A nanobody on an actinomycete UPF0042 protein: residue changes at the interface

The surface covered here is a proline-containing loop, the short strand after it, and a nearby loop that leads into a helix. It belongs to a UPF0042 nucleotide-binding protein from Actinomycetes, and the chain shown may be only one domain of it. The binder is a nanobody.

Target: MIRLISFGYLHSTPPLADRVEDVRAKLRDPARARNVLDLDGYHPRVQEIVRTTPGAEELLGELERYALSRSTATLAIGCAGGKHRACALIELLAGRLKARGRDVEVEHRHAHLPRVLKDS
Starting binder: QVQLVESGGGSVQAGGSLRLSCAASGYTSGISMIGWFRQAPGKEREGVAALDISIDITYYADSVKGRFTVSLDNAKNTVYLQMNSLKPEDTALYYCAALMLLRSSDYYKSFEYYWGQGTQVTVSA

Predicted structure:
Amino acid sequence: MIRLISFGYLHSTPPLADRVEDVRAKLRDPARARNVLDLDGYHPRVQEIVRTTPGAEELLGELERYALSRSTATLAIGCAGGKHRACALIELLAGRLKARGRDVEVEHRHAHLPRVLKDS
Amino acid sequence: QVQLVESGGGSVQAGGSLRLSCAASGYTSGISMIGWFRQAPGKEREGVAALDISIDITYYADSVKGRFTVSLDNAKNTVYLQMNSLKPEDTALYYCAALMLLRSSDYYKSFEYYWGQGTQVTVSA
Repeated sequence: MIRLISFGYLHSTPPLADRVEDVRAKLRDPARARNVLDLDGYHPRVQEIVRTTPGAEELLGELERYALSRSTATLAIGCAGGKHRACALIELLAGRLKARGRDVEVEHRHAHLPRVLKDS
Repeated sequence: QVQLVESGGGSVQAGGSLRLSCAASGYTSGISMIGWFRQAPGKEREGVAALDISIDITYYADSVKGRFTVSLDNAKNTVYLQMNSLKPEDTALYYCAALMLLRSSDYYKSFEYYWGQGTQVTVSA
């Protein structure tokens, strides 16, 4: 069983996990594009924007390799609000691990919350 | 790496108080969060209280809000958990935990938890 958790640093501390990934400052927020502002990380367009951001493929590849080396693991990814970047990355990672035949449990802690615009 | 040493555990009657201490030493500059988890027999380890050092915010599990207070003494690199109005269900092994930077790139930071050995808290009815 691989457990995948998305969360927002503005809403909570990082969950208990074997790895915690902070993507707040360097992966660009895909909501910057007007046509995806009202979407969340479940949407394929948000996921594609996030996947093509520099660093995203490296992170996903490293986490996939980490998870495949273990019988069980809990992996958490956090961004500011937990709605776009973290949710999209967890969905993408879940798809990769399921394609490799792994049992995956996904928890999106904050994807349902209103978007937080203050990011200082 | 970082070393975490807990103290202050013990036995107390319900309604009583205890103060746990966690002294951090070694590579403490990599700590992003520090706090307390607990594990009762047969249960999963759960977060109790924590301090996010980067934004100076504290967090509490709902079951301990208003009864427990986490604080940090920067001069001593020591985090405290003040536990008041203790209940039998607070009985657990309490762990200090630090979220430590594992690697940093231009695009993300990776962290993992480092743990103390734990200190037992027993609350009798």

Binder residues were numbered sequentially along the chain, not by an antibody scheme. Structures and shifts in binding alike were computed by a model that predicts complexes; nothing was measured.

In the starting model, binder Met33 and Tyr59 lay against target Thr13, and binder Phe37, Tyr113 and Trp115 against target Leu16. Most other contacts came from CDR3. Its Leu99 met target Pro14 and Val20, its Arg103 paired with target Glu58, and its Tyr107 covered target Leu27, Pro54 and Gly55. Lys109 and Phe111 made backbone-to-backbone hydrogen bonds with target Asp22 and Val20. This design was the first parent, and each later design is compared with the parent of its moment.

1. The first design carried p.Leu99Phe+p.Tyr108Val, both in CDR3. Leu99 had packed against target Pro14 and Val20; Tyr108 had hydrogen-bonded to target Glu58 and rested on Leu59. The complex between the target and this variant was predicted to bind much less tightly than the parent, which was kept. The new side chains could not be placed reliably. Valine has neither the ring nor the hydroxyl of tyrosine, which may have contributed.

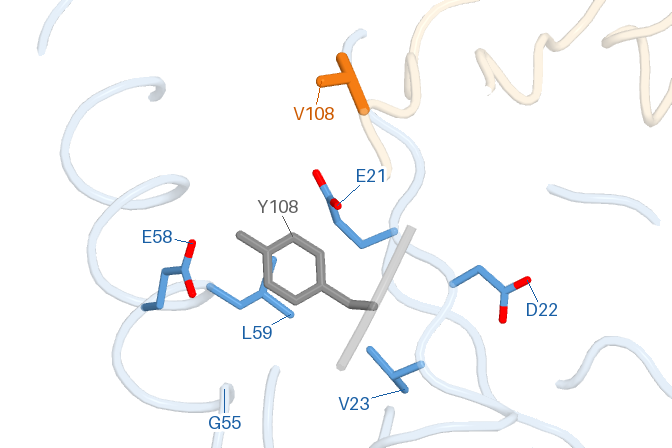
Close-up of p.Tyr108Val laid onto the earlier design's pose, with the old side chain gray, the new one orange and target residues, including Glu58 and Leu59, blue. Throughout, dashed lines are the polar contacts of just the one model drawn; some don't hold up in repeat predictions, and the text doesn't count them.

2. Next came p.Tyr107Lys+p.Tyr113Trp, also in CDR3. Tyr107 had covered target Leu27, Pro54 and Gly55; Tyr113 had hydrogen-bonded to the backbone of target Pro14 and packed on Leu16. For this variant, predicted affinity for the target fell far below the parent's, and the parent stayed. Lys107 lost Leu27, while Trp113 touched Pro14 and Leu16 and bonded to the backbone of Pro15. Binder Arg103 switched from target Glu58 to Glu62, and Tyr108 lost Glu58. A charged lysine probably suited the nonpolar patch around Leu27 less well than an aromatic ring.

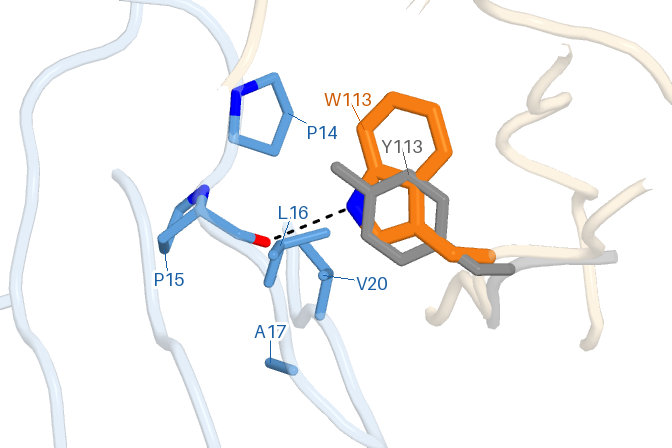
Close-up of p.Tyr113Trp near target Pro14, Pro15 and Leu16.

3. The third design combined p.Tyr107Arg+p.Phe111Ile. Tyr107 had the contacts just described; Phe111 had made its backbone hydrogen bond with target Val20 and laid its ring on Asp22. The pair likely disfavored complex formation strongly, by prediction, so the parent was unchanged. Neither new residue had a trustworthy position. Arginine, like lysine, brings charge to a largely nonpolar patch, a plausible part of the cost.

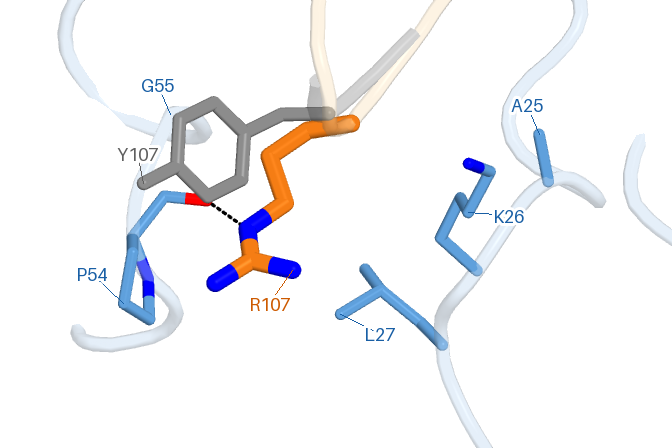
Close-up of p.Tyr107Arg near target Leu27, Pro54 and Gly55.

4. The fourth design tested p.Arg103Val+p.Tyr107Gly. Arg103 had formed a salt bridge with target Glu58, and Tyr107 had covered Leu27, Pro54 and Gly55. The variant's interface with the target was predicted to bind far worse, and the parent was retained. No dependable contacts could be read for either position. Together the changes removed a positive charge and a large aromatic side chain, and either loss could have mattered.

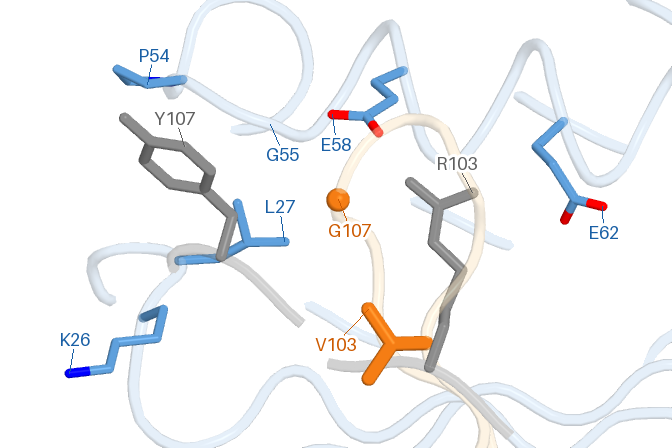
Close-up of p.Tyr107Gly and p.Arg103Val laid onto the earlier design's pose, near target Leu27, Pro54 and Glu58.

5. It was through p.Ala50His+p.Phe111Tyr that the binder was modified next. Ala50, in CDR2, had made only marginal contact with target Thr13; Phe111 had bonded to Val20 through its backbone and packed on Asp22. Predicted affinity for the target held about steady, and the parent was not replaced. His50 now packed on Thr13, while Tyr111 kept both of the old contacts. Tyrosine probably served here because it retains phenylalanine's aromatic ring.

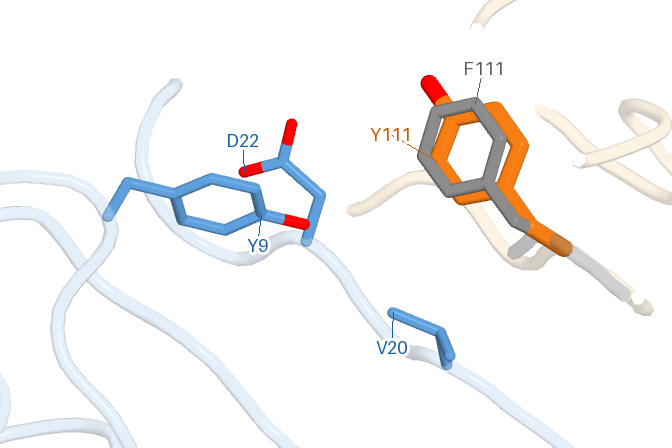
Close-up of p.Phe111Tyr near target Tyr9, Val20 and Asp22.

6. The sixth design carried p.Met33Ile+p.Arg103Gly. Met33, in CDR1, had packed on target Thr13 and Pro14; Arg103 had paired with Glu58. The complex was predicted to bind about as tightly as the parent, which was kept. Ile33 held Pro14 but not Thr13, Gly103 had no stable partner on the target, and binder Tyr108 lost its hydrogen bond to Glu58. The salt bridge may have added little in this setting, unless Ile33 offset its loss.

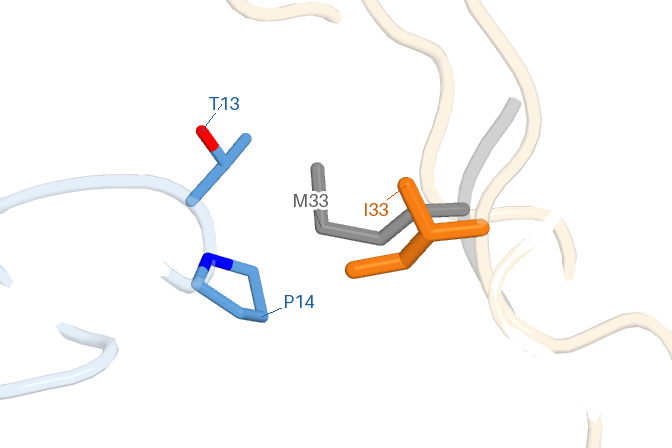
Close-up of p.Met33Ile near target Thr13 and Pro14.

7. Then came p.Tyr108His+p.Lys109Pro. Tyr108 had contacted target Glu58 and Leu59, and Lys109 had shared a backbone-to-backbone hydrogen bond with target Asp22. For this variant, predicted affinity relative to the parent fell sharply, and the parent stayed. Neither residue could be placed with confidence. Proline lacks a backbone N–H and restricts the chain, so it may have disturbed the pairing with the target strand.

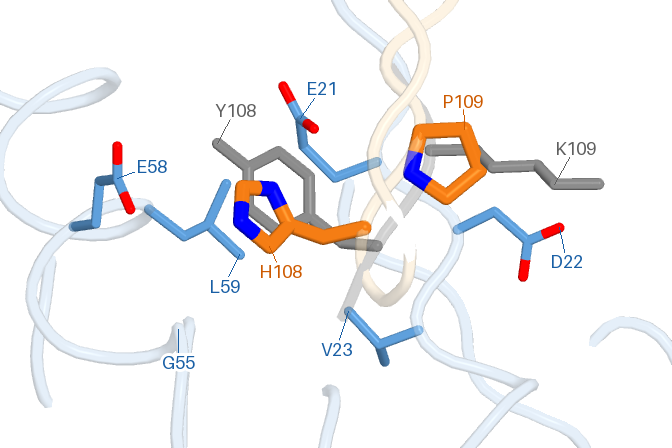
Close-up of p.Tyr108His and p.Lys109Pro near target Asp22, Glu58 and Leu59.

8. The eighth design joined p.Met33Thr+p.Ile55Thr. Met33 had packed on target Thr13 and Pro14, while Ile55, in CDR2, had no stable contact with the target. The pair likely favored complex formation, by prediction, and this design became the parent. Thr33 only grazed Pro14, Thr55 still met nothing on the target, and binder Ala50 gained contact with Thr13. These small shifts do not really explain the gain.

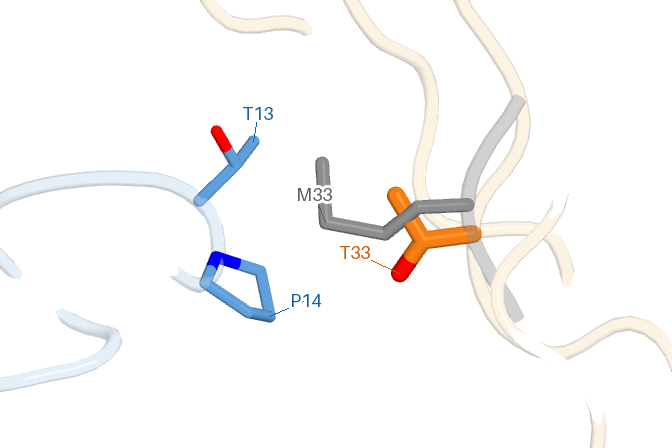
Close-up of p.Met33Thr near target Thr13 and Pro14.

9. On the new parent, p.Phe111Ile+p.Tyr113Phe was tried. Phe111 had its backbone bond to target Val20 and its packing on Asp22; Tyr113 had hydrogen-bonded to the backbone of Pro14. The variant's interface was predicted to bind far worse, so the parent was kept. Ile111 kept the backbone bond but packed on Val20 instead of Asp22, and Phe113 packed on Leu16 and Val20. Binder Leu99 lost Val20, and both Arg103 and Tyr108 lost Glu58. Loss of the aromatic ring at position 111 may have contributed.

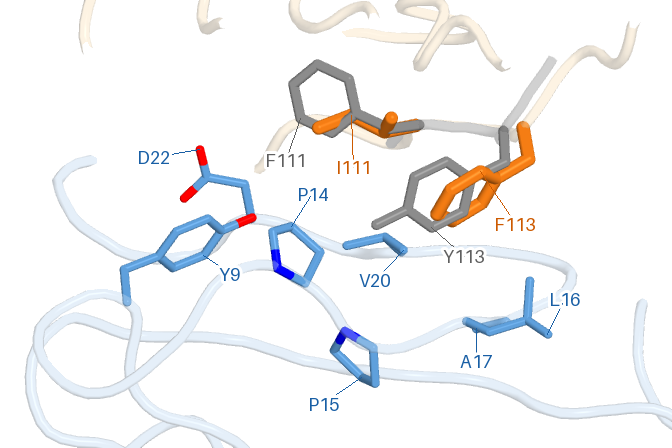
Close-up of p.Tyr113Phe and p.Phe111Ile near target Pro14, Leu16, Val20 and Asp22.

10. It was through p.Ser32Gly+p.Leu102Ile that the binder was modified in the tenth design. Ser32, in CDR1, had no stable target contact; Leu102, in CDR3, had packed on target Arg19. Predicted affinity for the target rose, and this design became the parent. Gly32 still touched nothing there, and Ile102 kept Arg19. Elsewhere, binder Asp52 formed a salt bridge with target Arg24, and Tyr107 reached Thr53 and Ala56. The new pairing of opposite charges may have helped, though neither change can be credited alone.

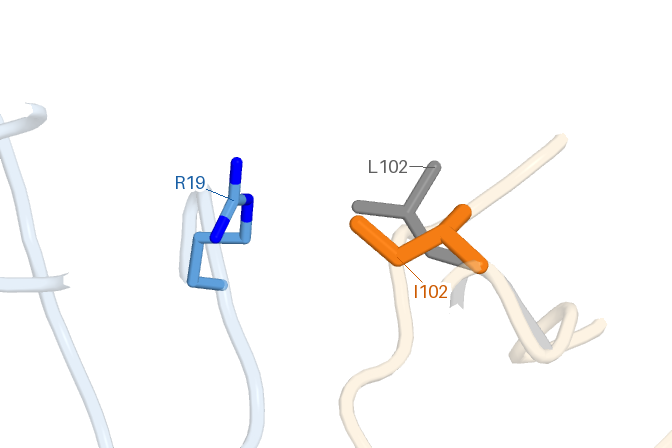
Close-up of p.Leu102Ile near target Arg19.

11. The eleventh design carried p.Tyr59Trp+p.Phe111Pro. Tyr59, in CDR2, had hydrogen-bonded to the backbone of target Tyr9 and packed on Ser12 and Thr13; Phe111 had kept its usual contacts with Val20 and Asp22. The complex was predicted to bind much less tightly than the parent, which remained in place. The modelled positions of both new residues were too uncertain to interpret. Proline at 111 removed the aromatic ring and a backbone N–H, a likely handicap.

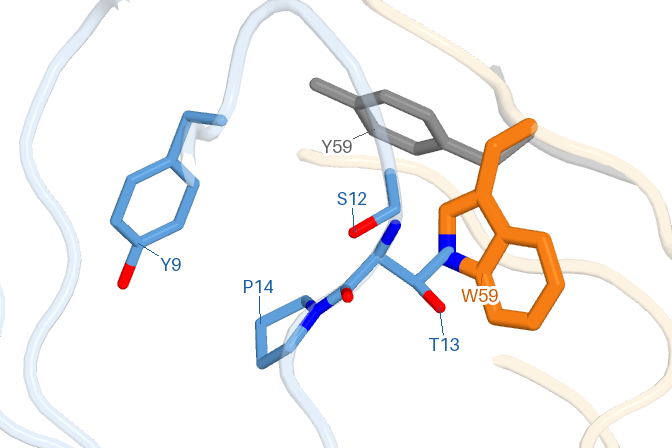
Close-up of p.Tyr59Trp laid onto the earlier design's pose, near target Tyr9, Ser12 and Thr13.

12. Next was p.Asp56Gly+p.Tyr113Phe. Asp56, in CDR2, had no stable target contact; Tyr113 had hydrogen-bonded to the backbone of target Pro14 and Pro15 and packed on Leu16. For this variant, predicted affinity relative to the parent rose, and it became the parent. Phe113 gave up the hydrogen bonds but packed on Pro15 and Leu16, while binder Ala50 lost Thr13. A purely nonpolar ring may suit those two residues, but the contribution of Gly56 cannot be separated.

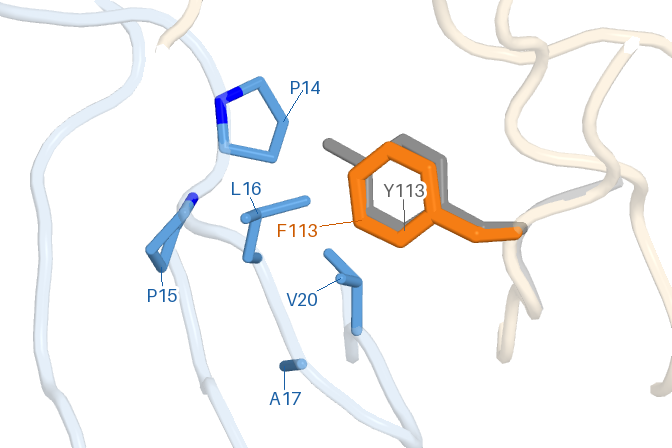
Close-up of p.Tyr113Phe near target Pro14, Pro15 and Leu16.

13. The thirteenth design combined p.Lys109Ser+p.Phe113Tyr. Lys109 had its backbone bond with target Asp22, and Phe113 had packed on Pro15 and Leu16. The pair likely disfavored complex formation, by prediction, and the parent stayed. Ser109 kept the backbone bond and added a hydrogen bond to target Lys26; Tyr113 regained its bonds to the backbone of Pro14 and Pro15. However, binder Tyr107 exchanged Thr53, Ala56 and Leu89 for Pro54. That reduced nonpolar contact may explain the loss.

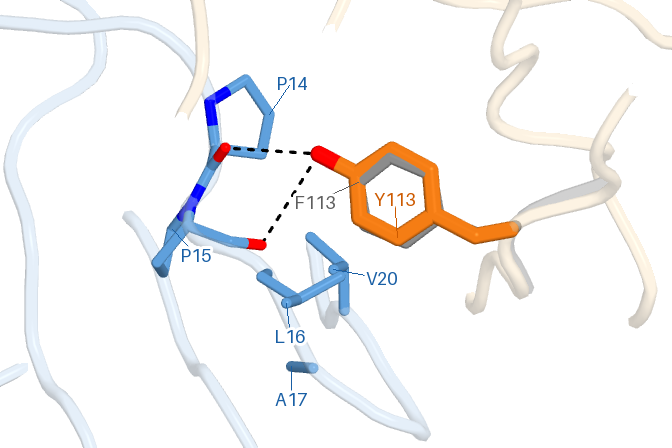
Close-up of p.Phe113Tyr near target Pro14, Pro15 and Leu16.

14. Then p.Tyr108His+p.Lys109Arg was tested. Tyr108 had packed on target Leu59, and Lys109 had bonded to Asp22 through its backbone. The variant's interface was predicted to bind far worse, and the parent was kept. Yet His108 still packed on Leu59 and Arg109 kept the backbone bond, so the contacts leave the size of the drop unexplained.

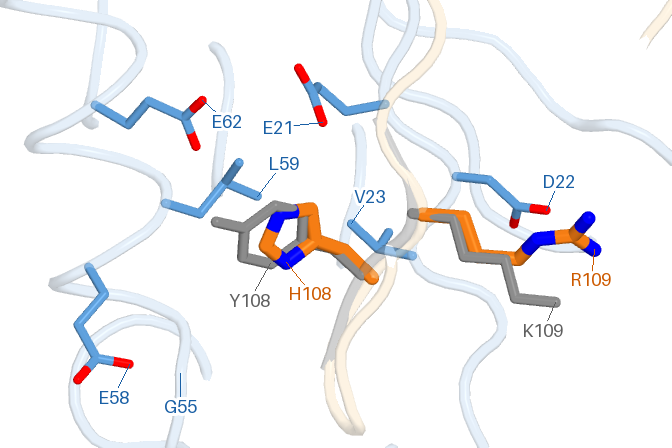
Close-up of p.Tyr108His and p.Lys109Arg near target Asp22, Glu58 and Leu59.

15. It was through p.Thr33Ile+p.Arg103Ser that the binder was modified next. Thr33 had packed on target Pro14; Arg103 had formed a salt bridge with target Glu62, though close to the like charge of Arg19. Predicted affinity for the target fell, and the parent was unchanged. Ile33 added contact with Tyr9, but Ser103 had no lasting partner, and binder Tyr107 again lost Thr53, Ala56 and Leu89. Losing the charge pair with Glu62 is one plausible cause.

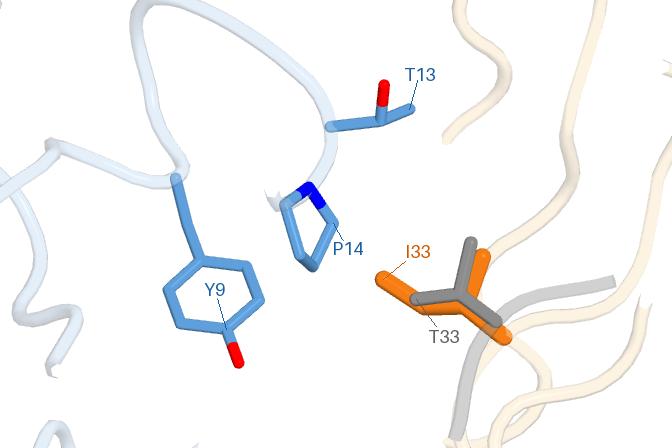
Close-up of p.Thr33Ile near target Tyr9, Thr13 and Pro14.

16. The sixteenth design carried p.Arg103Glu+p.Ser110Trp. Arg103 had paired with target Glu62, and Ser110 had hydrogen-bonded to target Glu21. The complex was predicted to bind much less tightly than the parent, which was kept. Glu103 found no stable contact, Trp110 packed on Arg19 instead of bonding to Glu21, and binder Ile102 lost Arg19. A negative charge at 103 is poorly matched to the acidic residues Glu58 and Glu62.

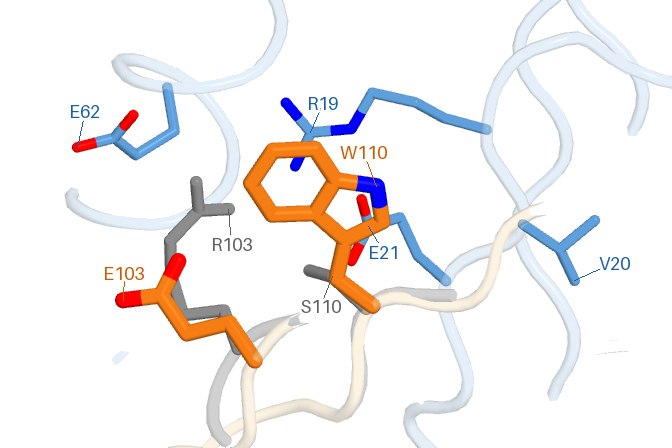
Close-up of p.Ser110Trp and p.Arg103Glu near target Arg19, Glu21 and Glu62.

17. In p.Leu99Ile+p.Phe111Leu, both changes kept nonpolar side chains. Leu99 had packed on target Pro14 and Val20; Phe111 had its backbone bond to Val20 and its packing on Asp22. For this variant, predicted affinity relative to the parent fell steeply, and the parent stayed. Ile99 had no steady target contact, and Leu111 kept only the backbone bond. Binder Asp52 lost Arg24, and Tyr59 lost Tyr9 and Ser12. Lost packing at both changed positions probably contributed.

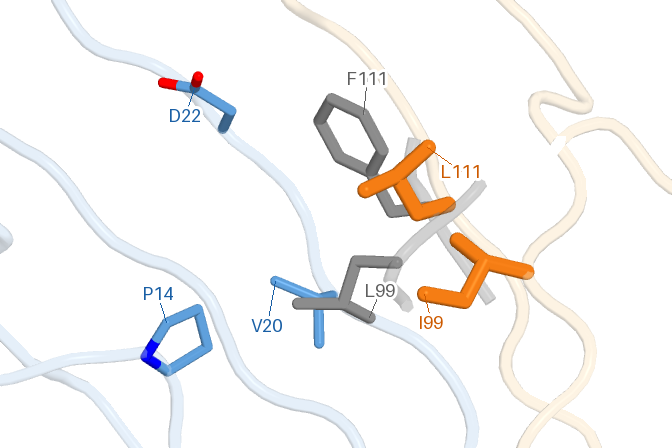
Close-up of p.Phe111Leu and p.Leu99Ile near target Pro14, Val20 and Asp22.

The best design overall was therefore the twelfth, predicted to bind far better than the start. It carries p.Ser32Gly+p.Met33Thr+p.Ile55Thr+p.Asp56Gly+p.Leu102Ile+p.Tyr113Phe.
Best binder: QVQLVESGGGSVQAGGSLRLSCAASGYTSGIGTIGWFRQAPGKEREGVAALDISTGITYYADSVKGRFTVSLDNAKNTVYLQMNSLKPEDTALYYCAALMLIRSSDYYKSFEFYWGQGTQVTVSA

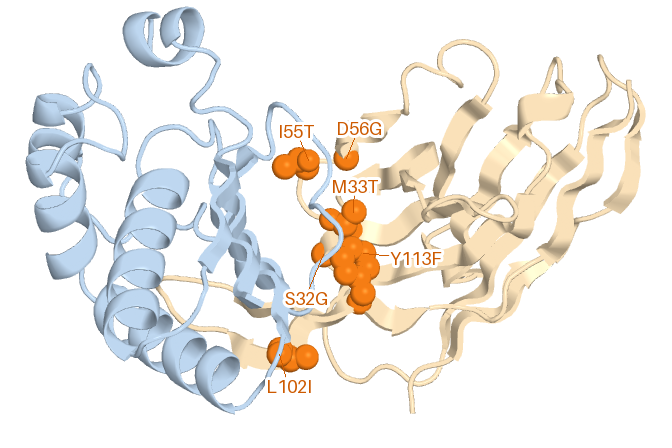
The whole final complex, with the target pale blue, the binder pale orange and the side chains that differ from the start shown as orange spheres.

What does this target want from a binder? The predictions favor a CDR3 that lines its strand and fills the nonpolar ground on either side. At 107 they favor tyrosine over lysine, arginine or glycine, and at 108 tyrosine over valine or histidine. At 111 an aromatic ring is preferred: tyrosine held level, while isoleucine, leucine and proline appeared only in much weaker designs. Leucine is favored at 99 over phenylalanine or isoleucine. All these changes were made in pairs, so each preference is a tendency, not an isolated effect.

At 113, phenylalanine suits Pro15 and Leu16 in the best design, but it did not rescue a design with isoleucine at 111. At 103, arginine can pair with the acidic helix; glycine was once tolerated, but glutamate is best avoided. In the CDRs 1 and 2, threonine at 33, aspartate at 52 facing Arg24, and tyrosine at 59 are the choices to keep. Proline at 109 or 111, where the backbone bonds to the target strand, is a risk the predictions advise against.